Client: The target is recombination protein NinG from Elizabethkingia: MPKCRKCGDRFKARFFMQKFCMVNESCISAFIEFTKQEKQKQFQKQCKQDRRSYYAKNKTYTQKVNEVKELAQEYARLRDRDKPCISCRTNHSDIWDGGHYFKAELYRGLILDERNINKQCRRCNRFLGGNEINYRIGLVNRYGEEFVKQLESEANSKRECKWSDEELNQMKAYYKQRIKELKINQ

The starting binder is: MNPMERVARLIQEGMFPGISSRQIKLLARFVKRAYTREEETGDSEQAFADFVAAIRRAGIPFDLRGL

Backbone model:
Amino acid sequence: MPKCRKCGDRFKARFFMQKFCMVNESCISAFIEFTKQEKQKQFQKQCKQDRRSYYAKNKTYTQKVNEVKELAQEYARLRDRDKPCISCRTNHSDIWDGGHYFKAELYRGLILDERNINKQCRRCNRFLGGNEINYRIGLVNRYGEEFVKQLESEANSKRECKWSDEELNQMKAYYKQRIKELKINQ
Amino acid sequence: MNPMERVARLIQEGMFPGISSRQIKLLARFVKRAYTREEETGDSEQAFADFVAAIRRAGIPFDLRGL
């Protein structure tokens, strides 16, 4: 026989999973209060789950851009995996970055452009401000002067940019495919 | 179904929305009364009808959609 959760007395259950004896008013009141609290708890749990589902479906523009940027940086690290740091030419780093030649915060139209992203050691990227002079030298050595001048000629017109969802999805698919191709050829 | 189980299901189904702590104590009194009367008379339907009448007269918030 179960024990009443209010009075502690053992009782014969009259319905499934009965937790309170229902013999006196204090035990009946406890049952009503318990049931009210359980329904409130279930409601709060459901609201928390609904909020999480909402945010998963409603990414901001910044979140969408950052998803593509992470793929572009992954692609650059894989593309350049057998090459040294673009700027200081070290082959040794604890962490490898996809470093931007034109800074992402100043040239928003180039943040997702693969010509603007190369494997770079964390020291050059974070602690040397991108090491821009040596970055340019590295780009010229790797891709030639004309490549770098073309990219530089585009930079001023690409300080501001806003892509549509369709454009971002196309760029995402592009980088995913390029990463897949590089992984197959390993 | 006995009156205790019938009332317990109404409470579990949330048929008393917005009920206050004072009203819960009064509702518990009516539940006990209905149970006692059903055991004394054997008339479950009359005991339940009297219970419903009591909660209506007391102004306890009660949603009748399940009845």

Consultant: All structures and outcomes here are computed predictions, with no assay behind them.

Client: Binder Glu13 in helix 1 grazes target Lys39, and binder Arg29 in helix 2 rests against target Glu25. Where does p.Glu13Asn/p.Arg29Ser land relative to the start?

Consultant: On par, as predicted. Asn13 still grazes Lys39 and Ser29 only brushes Glu25, so neither original charge seems essential.

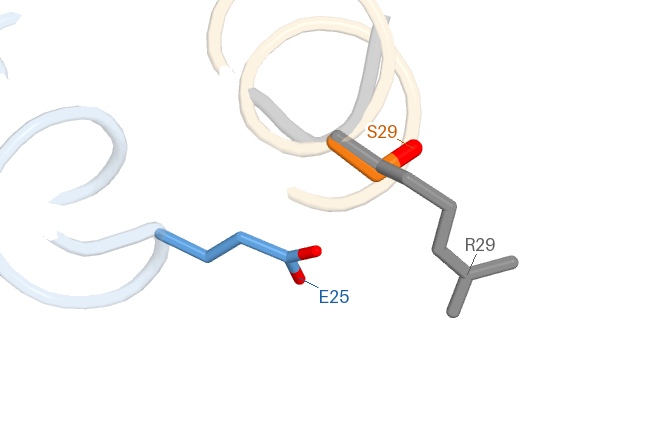
p.Arg29Ser beside target Glu25, with the old side chain gray, the new one orange and target residues blue. These views use one predicted model apiece and draw its polar contacts as dashes; a bond that most other predictions lack is treated as absent in the text.

Client: Binder Glu5 lies against target Phe15, and binder Tyr35 hydrogen-bonds to target Arg14. Does p.Glu5Asp/p.Tyr35His compromise recognition?

Consultant: No, predicted recognition is unaffected. His35 hardly reaches Arg14, but Asp5 forms a salt bridge with it, perhaps compensating.

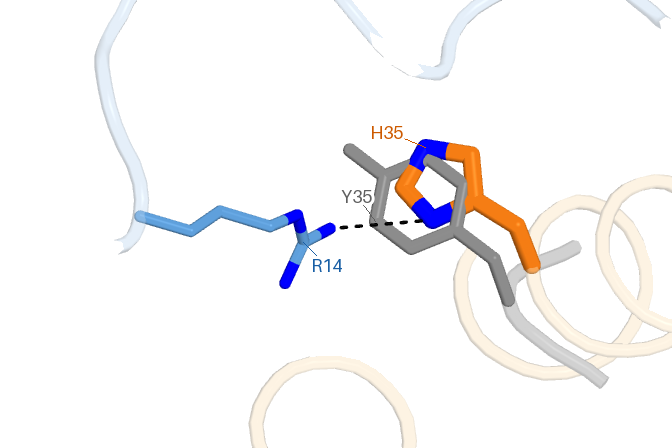
p.Tyr35His beside target Arg14.

Client: Binder Met4, in helix 1, contacts target Met22. Would p.Met4Ile be worth keeping?

Consultant: Not especially; modelled binding barely changes. Ile4 only skims target Arg14, while binder Tyr35 shifts from Arg14 to Met22, possibly covering for the lost methionine.

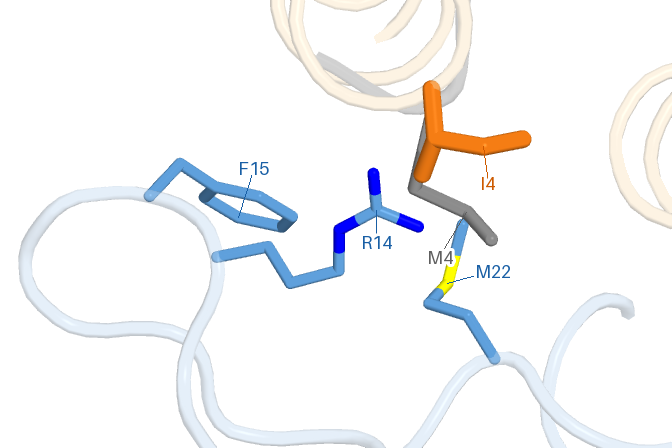
p.Met4Ile with target Arg14, Phe15 and Met22.

Client: Binder Ile11, in helix 1, sits against target Phe31 and Ile32. How does p.Ile11Arg rank?

Consultant: Far below the best design so far, with no reliable placement predicted. The likely cause is a long, charged side chain forced against a hydrophobic patch.

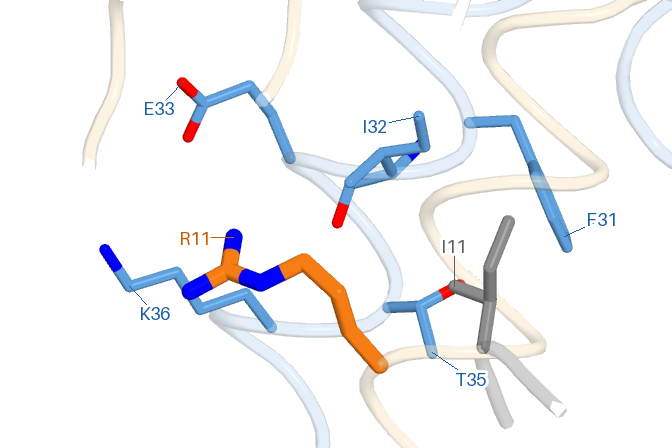
p.Ile11Arg laid onto the earlier design's pose, near target Phe31, Ile32 and Thr35.

Client: In helix 2, binder Lys32 contacts target Asn24 and Glu25, and binder Glu39 salt-bridges target Arg14. Does p.Lys32Ser/p.Glu39Arg harm recognition?

Consultant: No, computed recognition holds. Ser32 keeps faint contacts nearby, Arg39 has no stable partner, and binder Phe16 now meets target Thr35. The salt bridge appears dispensable.

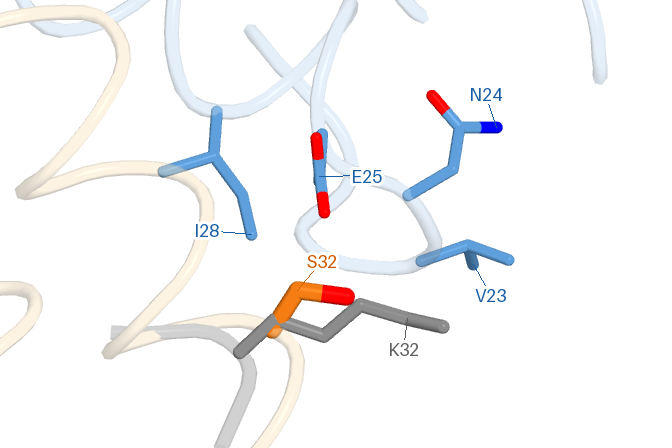
p.Lys32Ser with target Val23, Asn24, Glu25 and Ile28.

Client: Binder Met4 touches target Met22, and binder Lys32 touches target Asn24 and Glu25. Is p.Met4Ile/p.Lys32Leu worth adopting?

Consultant: No, predicted binding declines, and the docking is uncertain. Ile4 alone is tolerated, so suspicion falls on Leu32 or the combination. Leucine may suit those polar neighbours less than lysine or serine does.

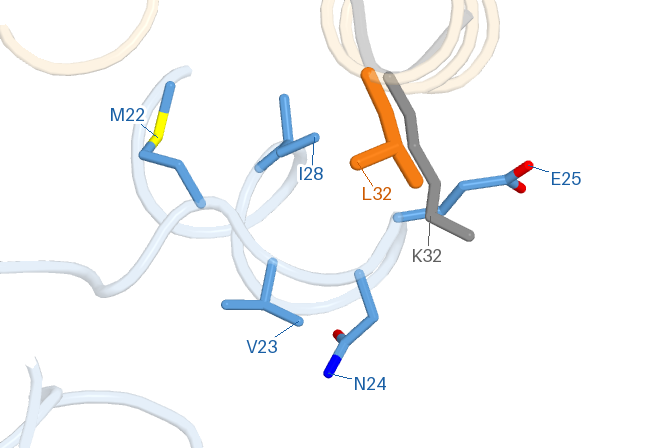
p.Lys32Leu laid onto the earlier design's pose, near target Asn24, Glu25 and Ile28.

Client: Binder Phe16, in the loop after helix 1, has no lasting target contact. Where does p.Phe16Pro land?

Consultant: Far above the best design so far in the predictions, so it carries forward. Pro16 makes no stable contact either, but binder Ile19 now packs against target Lys36. Proline restricts the backbone and may hold the loop in a favorable shape; the contacts alone hardly explain so large a gain.

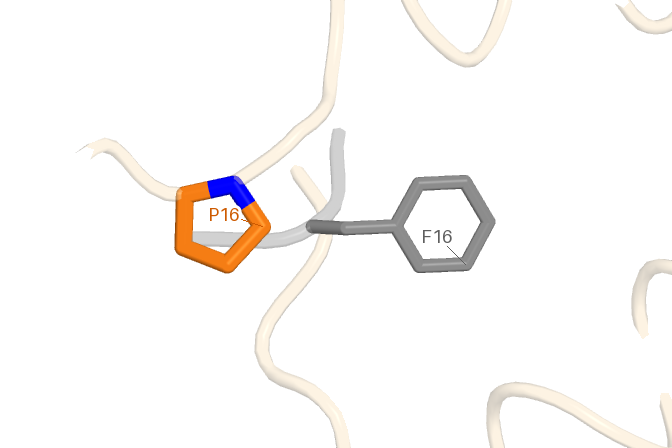
p.Phe16Pro, with no target residue close enough to draw.

Client: Binder Asn2, near the amino terminus, hydrogen-bonds to the backbone of target Arg14. Does p.Asn2Tyr compromise recognition?

Consultant: Yes, predicted recognition suffers. Tyr2 just grazes Arg14, binder Met4 loses target Phe15, and binder Arg29 loses target Glu25. Together, these losses suggest a looser fit in this design.

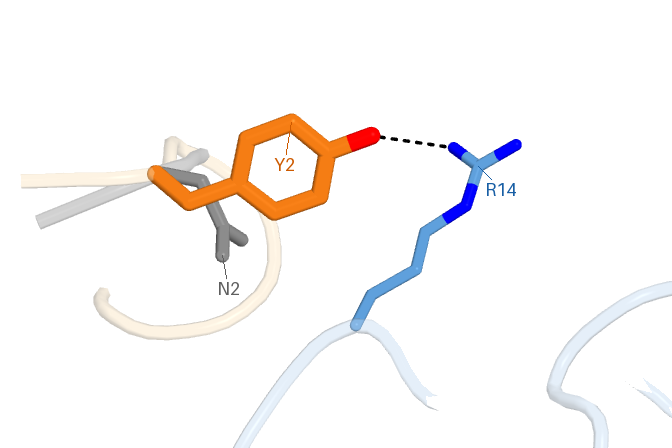
p.Asn2Tyr beside target Arg14.

Client: Binder Tyr35 now rests on target Met22, while binder Phe51, in helix 3, has no steady target partner. Would p.Tyr35Leu/p.Phe51Leu be worth keeping?

Consultant: Yes, modelled binding improves, and both are kept. Leu35 scarcely touches Met22, Leu51 stays off the interface, and binder Met15 loses target Ile32. The contacts explain no gain, and neither substitution can be credited alone.

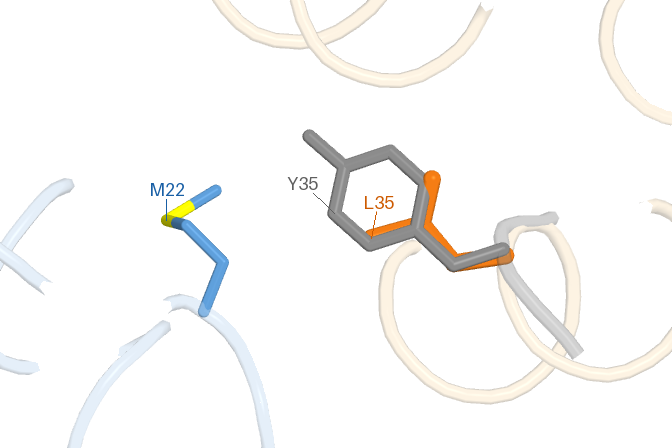
p.Tyr35Leu beside target Met22.

Client: Binder Pro3, in helix 1, makes no consistent target contact, and the binder's loop residue Pro17 brushes target Lys36. Where does p.Pro3Phe/p.Pro17Met land?

Consultant: Above the best design so far, by prediction, and both carry forward. Met17 reaches target Lys39, Gln40 and Phe43, binder Met15 regains target Ile32, and Phe3 has no stable contact. A flexible hydrophobic side chain extending along the target helix is a plausible reason, though no variant separates the two substitutions.

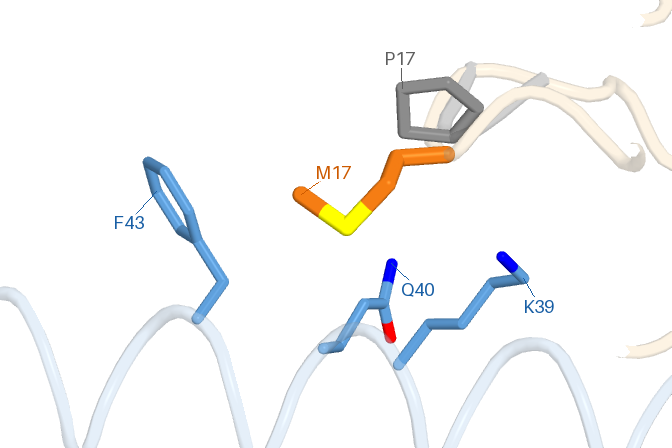
p.Pro17Met with target Lys39, Gln40 and Phe43.

Client: Binder Asn2 still hydrogen-bonds to the backbone of target Arg14. Does p.Asn2Tyr compromise recognition in this design?

Consultant: No, predicted recognition is unaffected. This time Tyr2 packs against Arg14, and binder Ile24 picks up target Ser29. Packing may replace the hydrogen bond here, so the substitution's cost seems to depend on its surroundings.

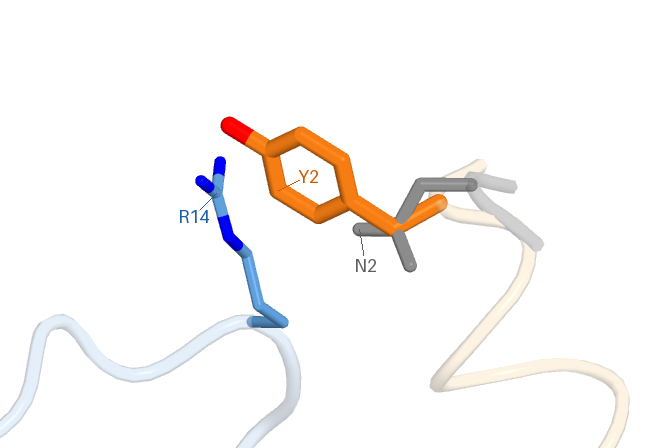
p.Asn2Tyr near target Arg14.

Client: The binder's loop residues Gly18 and Gly59 have no regular target contacts. Is p.Gly18Thr/p.Gly59Arg worth adopting?

Consultant: Not especially; computed binding hardly moves. Neither new side chain engages the target, and both loops apparently tolerate losing glycine's flexibility.

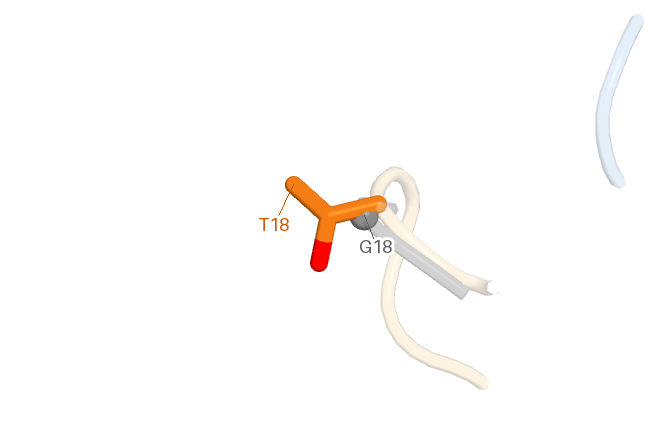
p.Gly18Thr, with no target residue within drawing range.

Client: In helix 2, binder Ile24 contacts target Ile32, and binder Ala28 contacts target Ile28 and Ser29. How does p.Ile24Val/p.Ala28Gly compare?

Consultant: It is predicted to be level with the best design so far. Val24 meets target Ser29, Ile32 and Glu33, while Gly28 makes only light contacts. Valine's wider contact may offset the missing methyl group at 28.

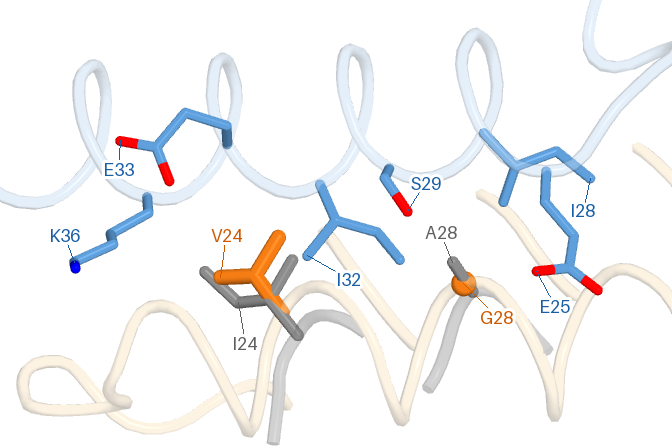
p.Ile24Val/p.Ala28Gly with target Ile28, Ser29, Ile32 and Glu33.

Client: Binder Ile11 now nestles against target Phe31, Ile32 and Thr35. Does p.Ile11Leu weaken recognition?

Consultant: No, modelled recognition is unchanged, although Leu11 packs only against Phe31. Considering the arginine variant, hydrophobic character seems to matter more here than exact shape.

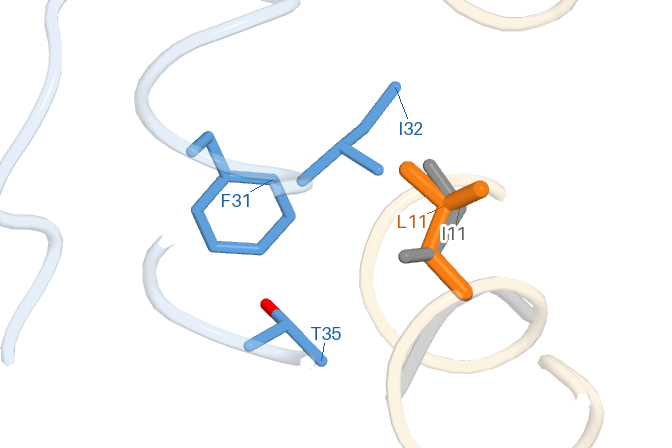
p.Ile11Leu with target Phe31, Ile32 and Thr35.

Client: The binder's loop residue Met15 lies along target Ile32, Thr35, Lys36 and Lys39, with a backbone hydrogen bond to Lys39. Binder Val31, in helix 2, touches target Ile28. Would p.Met15Gln/p.Val31Trp be worth keeping?

Consultant: No, predicted binding drops sharply. Gln15 holds no steady contact, and binder Ile19 stops packing against Lys36, although Trp31 spreads across target Met22, Ile28, Phe31 and Ile32. Polar glutamine may release the loop, or bulky tryptophan may wedge the partners apart; this variant cannot tell which.

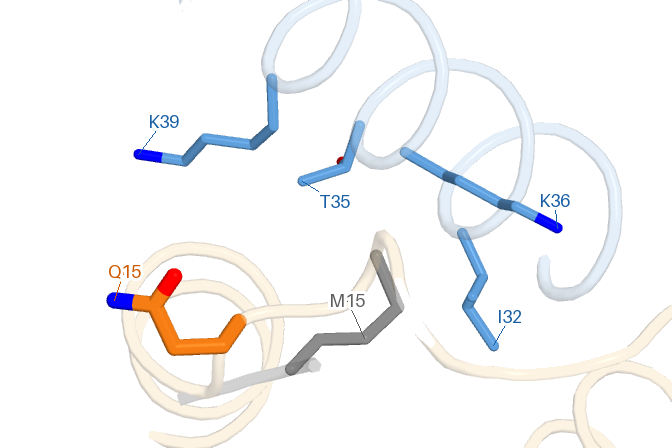
p.Met15Gln with target Ile32, Thr35, Lys36 and Lys39.

Client: Binder Gln12, in helix 1, contacts target Phe31 and Thr35 and makes a backbone hydrogen bond to target Lys39. Binder Met17 covers target Lys39, Gln40 and Phe43. Where does p.Gln12Leu/p.Met17Ile land?

Consultant: On par with the best design so far, the predictions say. Leu12 loses the packing but keeps the hydrogen bond, which needs no particular side chain. Ile17 covers the same three residues, suggesting another hydrophobic side chain can serve there.

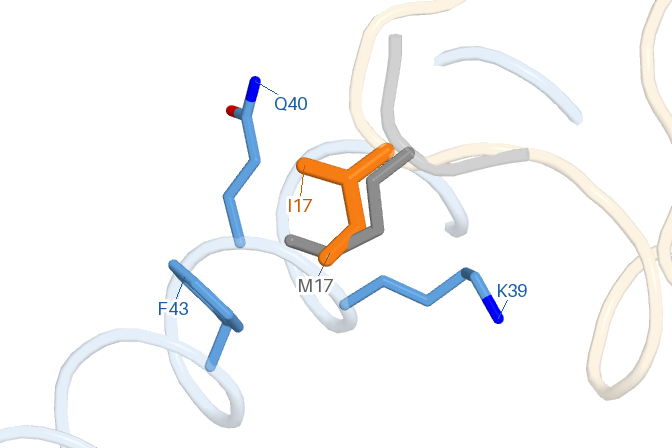
p.Met17Ile with target Lys39, Gln40 and Phe43.

Client: Binder Arg29 leans on target Glu25. Does p.Arg29Ile compromise recognition?

Consultant: No, computed recognition stays the same. Ile29 only brushes Glu25, as serine does, so this contact probably contributes little.

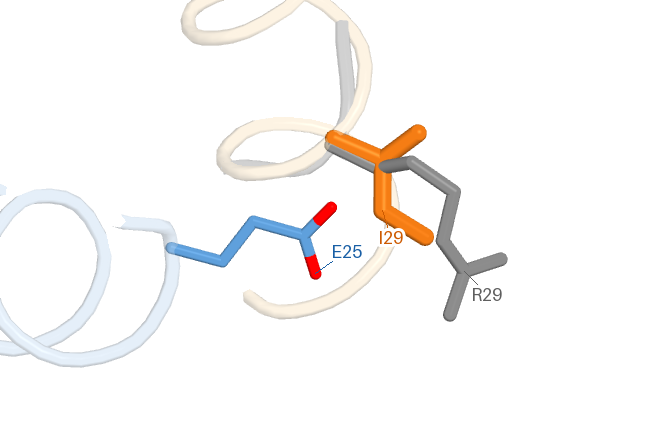
p.Arg29Ile beside target Glu25.

Client: Which design comes out best overall?

Consultant: The one carrying p.Pro3Phe/p.Phe16Pro/p.Pro17Met/p.Tyr35Leu/p.Phe51Leu, predicted to bind far better than the start, with a confidently modelled interface: MNFMERVARLIQEGMPMGISSRQIKLLARFVKRALTREEETGDSEQAFADLVAAIRRAGIPFDLRGL

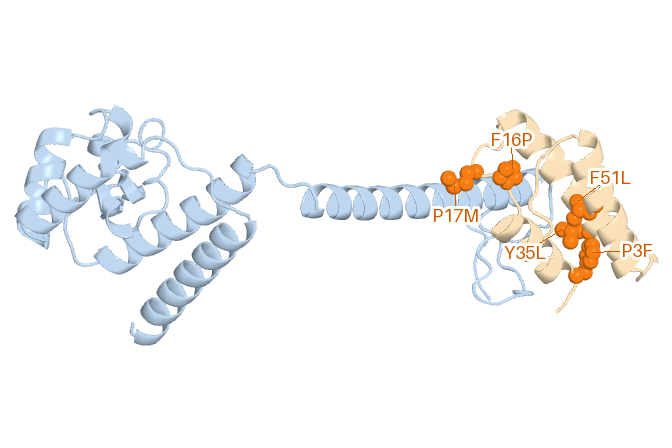
The final complex, with the target pale blue, the binder pale orange and side chains that differ from the start as orange spheres.

Client: What does this target want from a binder?

Consultant: The predictions favor hydrophobic cover of the helical face around target Ile28, Phe31 and Ile32. Binder Ala8, Ile11, Ile24, Leu27, Ala28 and Val31 supply it, with isoleucine or leucine serving at 11. Binder Met4 and Glu5 extend the interface to target Phe15.

They also favor a binder loop with methionine at 15, proline at 16 and methionine or isoleucine at 17, running along the target helix to Phe43. Backbone hydrogen bonds join binder 12 and 15 to target Lys39, and binder 19 to target Lys36. Leucines at binder 35 and 51 are favored as a pair, and Phe3 is supported only alongside Met17. Charges at binder 13, 29 and 39 appear optional.

The predictions argue against arginine at binder 11, glutamine at 15 combined with tryptophan at 31, and leucine at 32 combined with isoleucine at 4. A polar residue at 32 and asparagine at 2 look like the safer choices.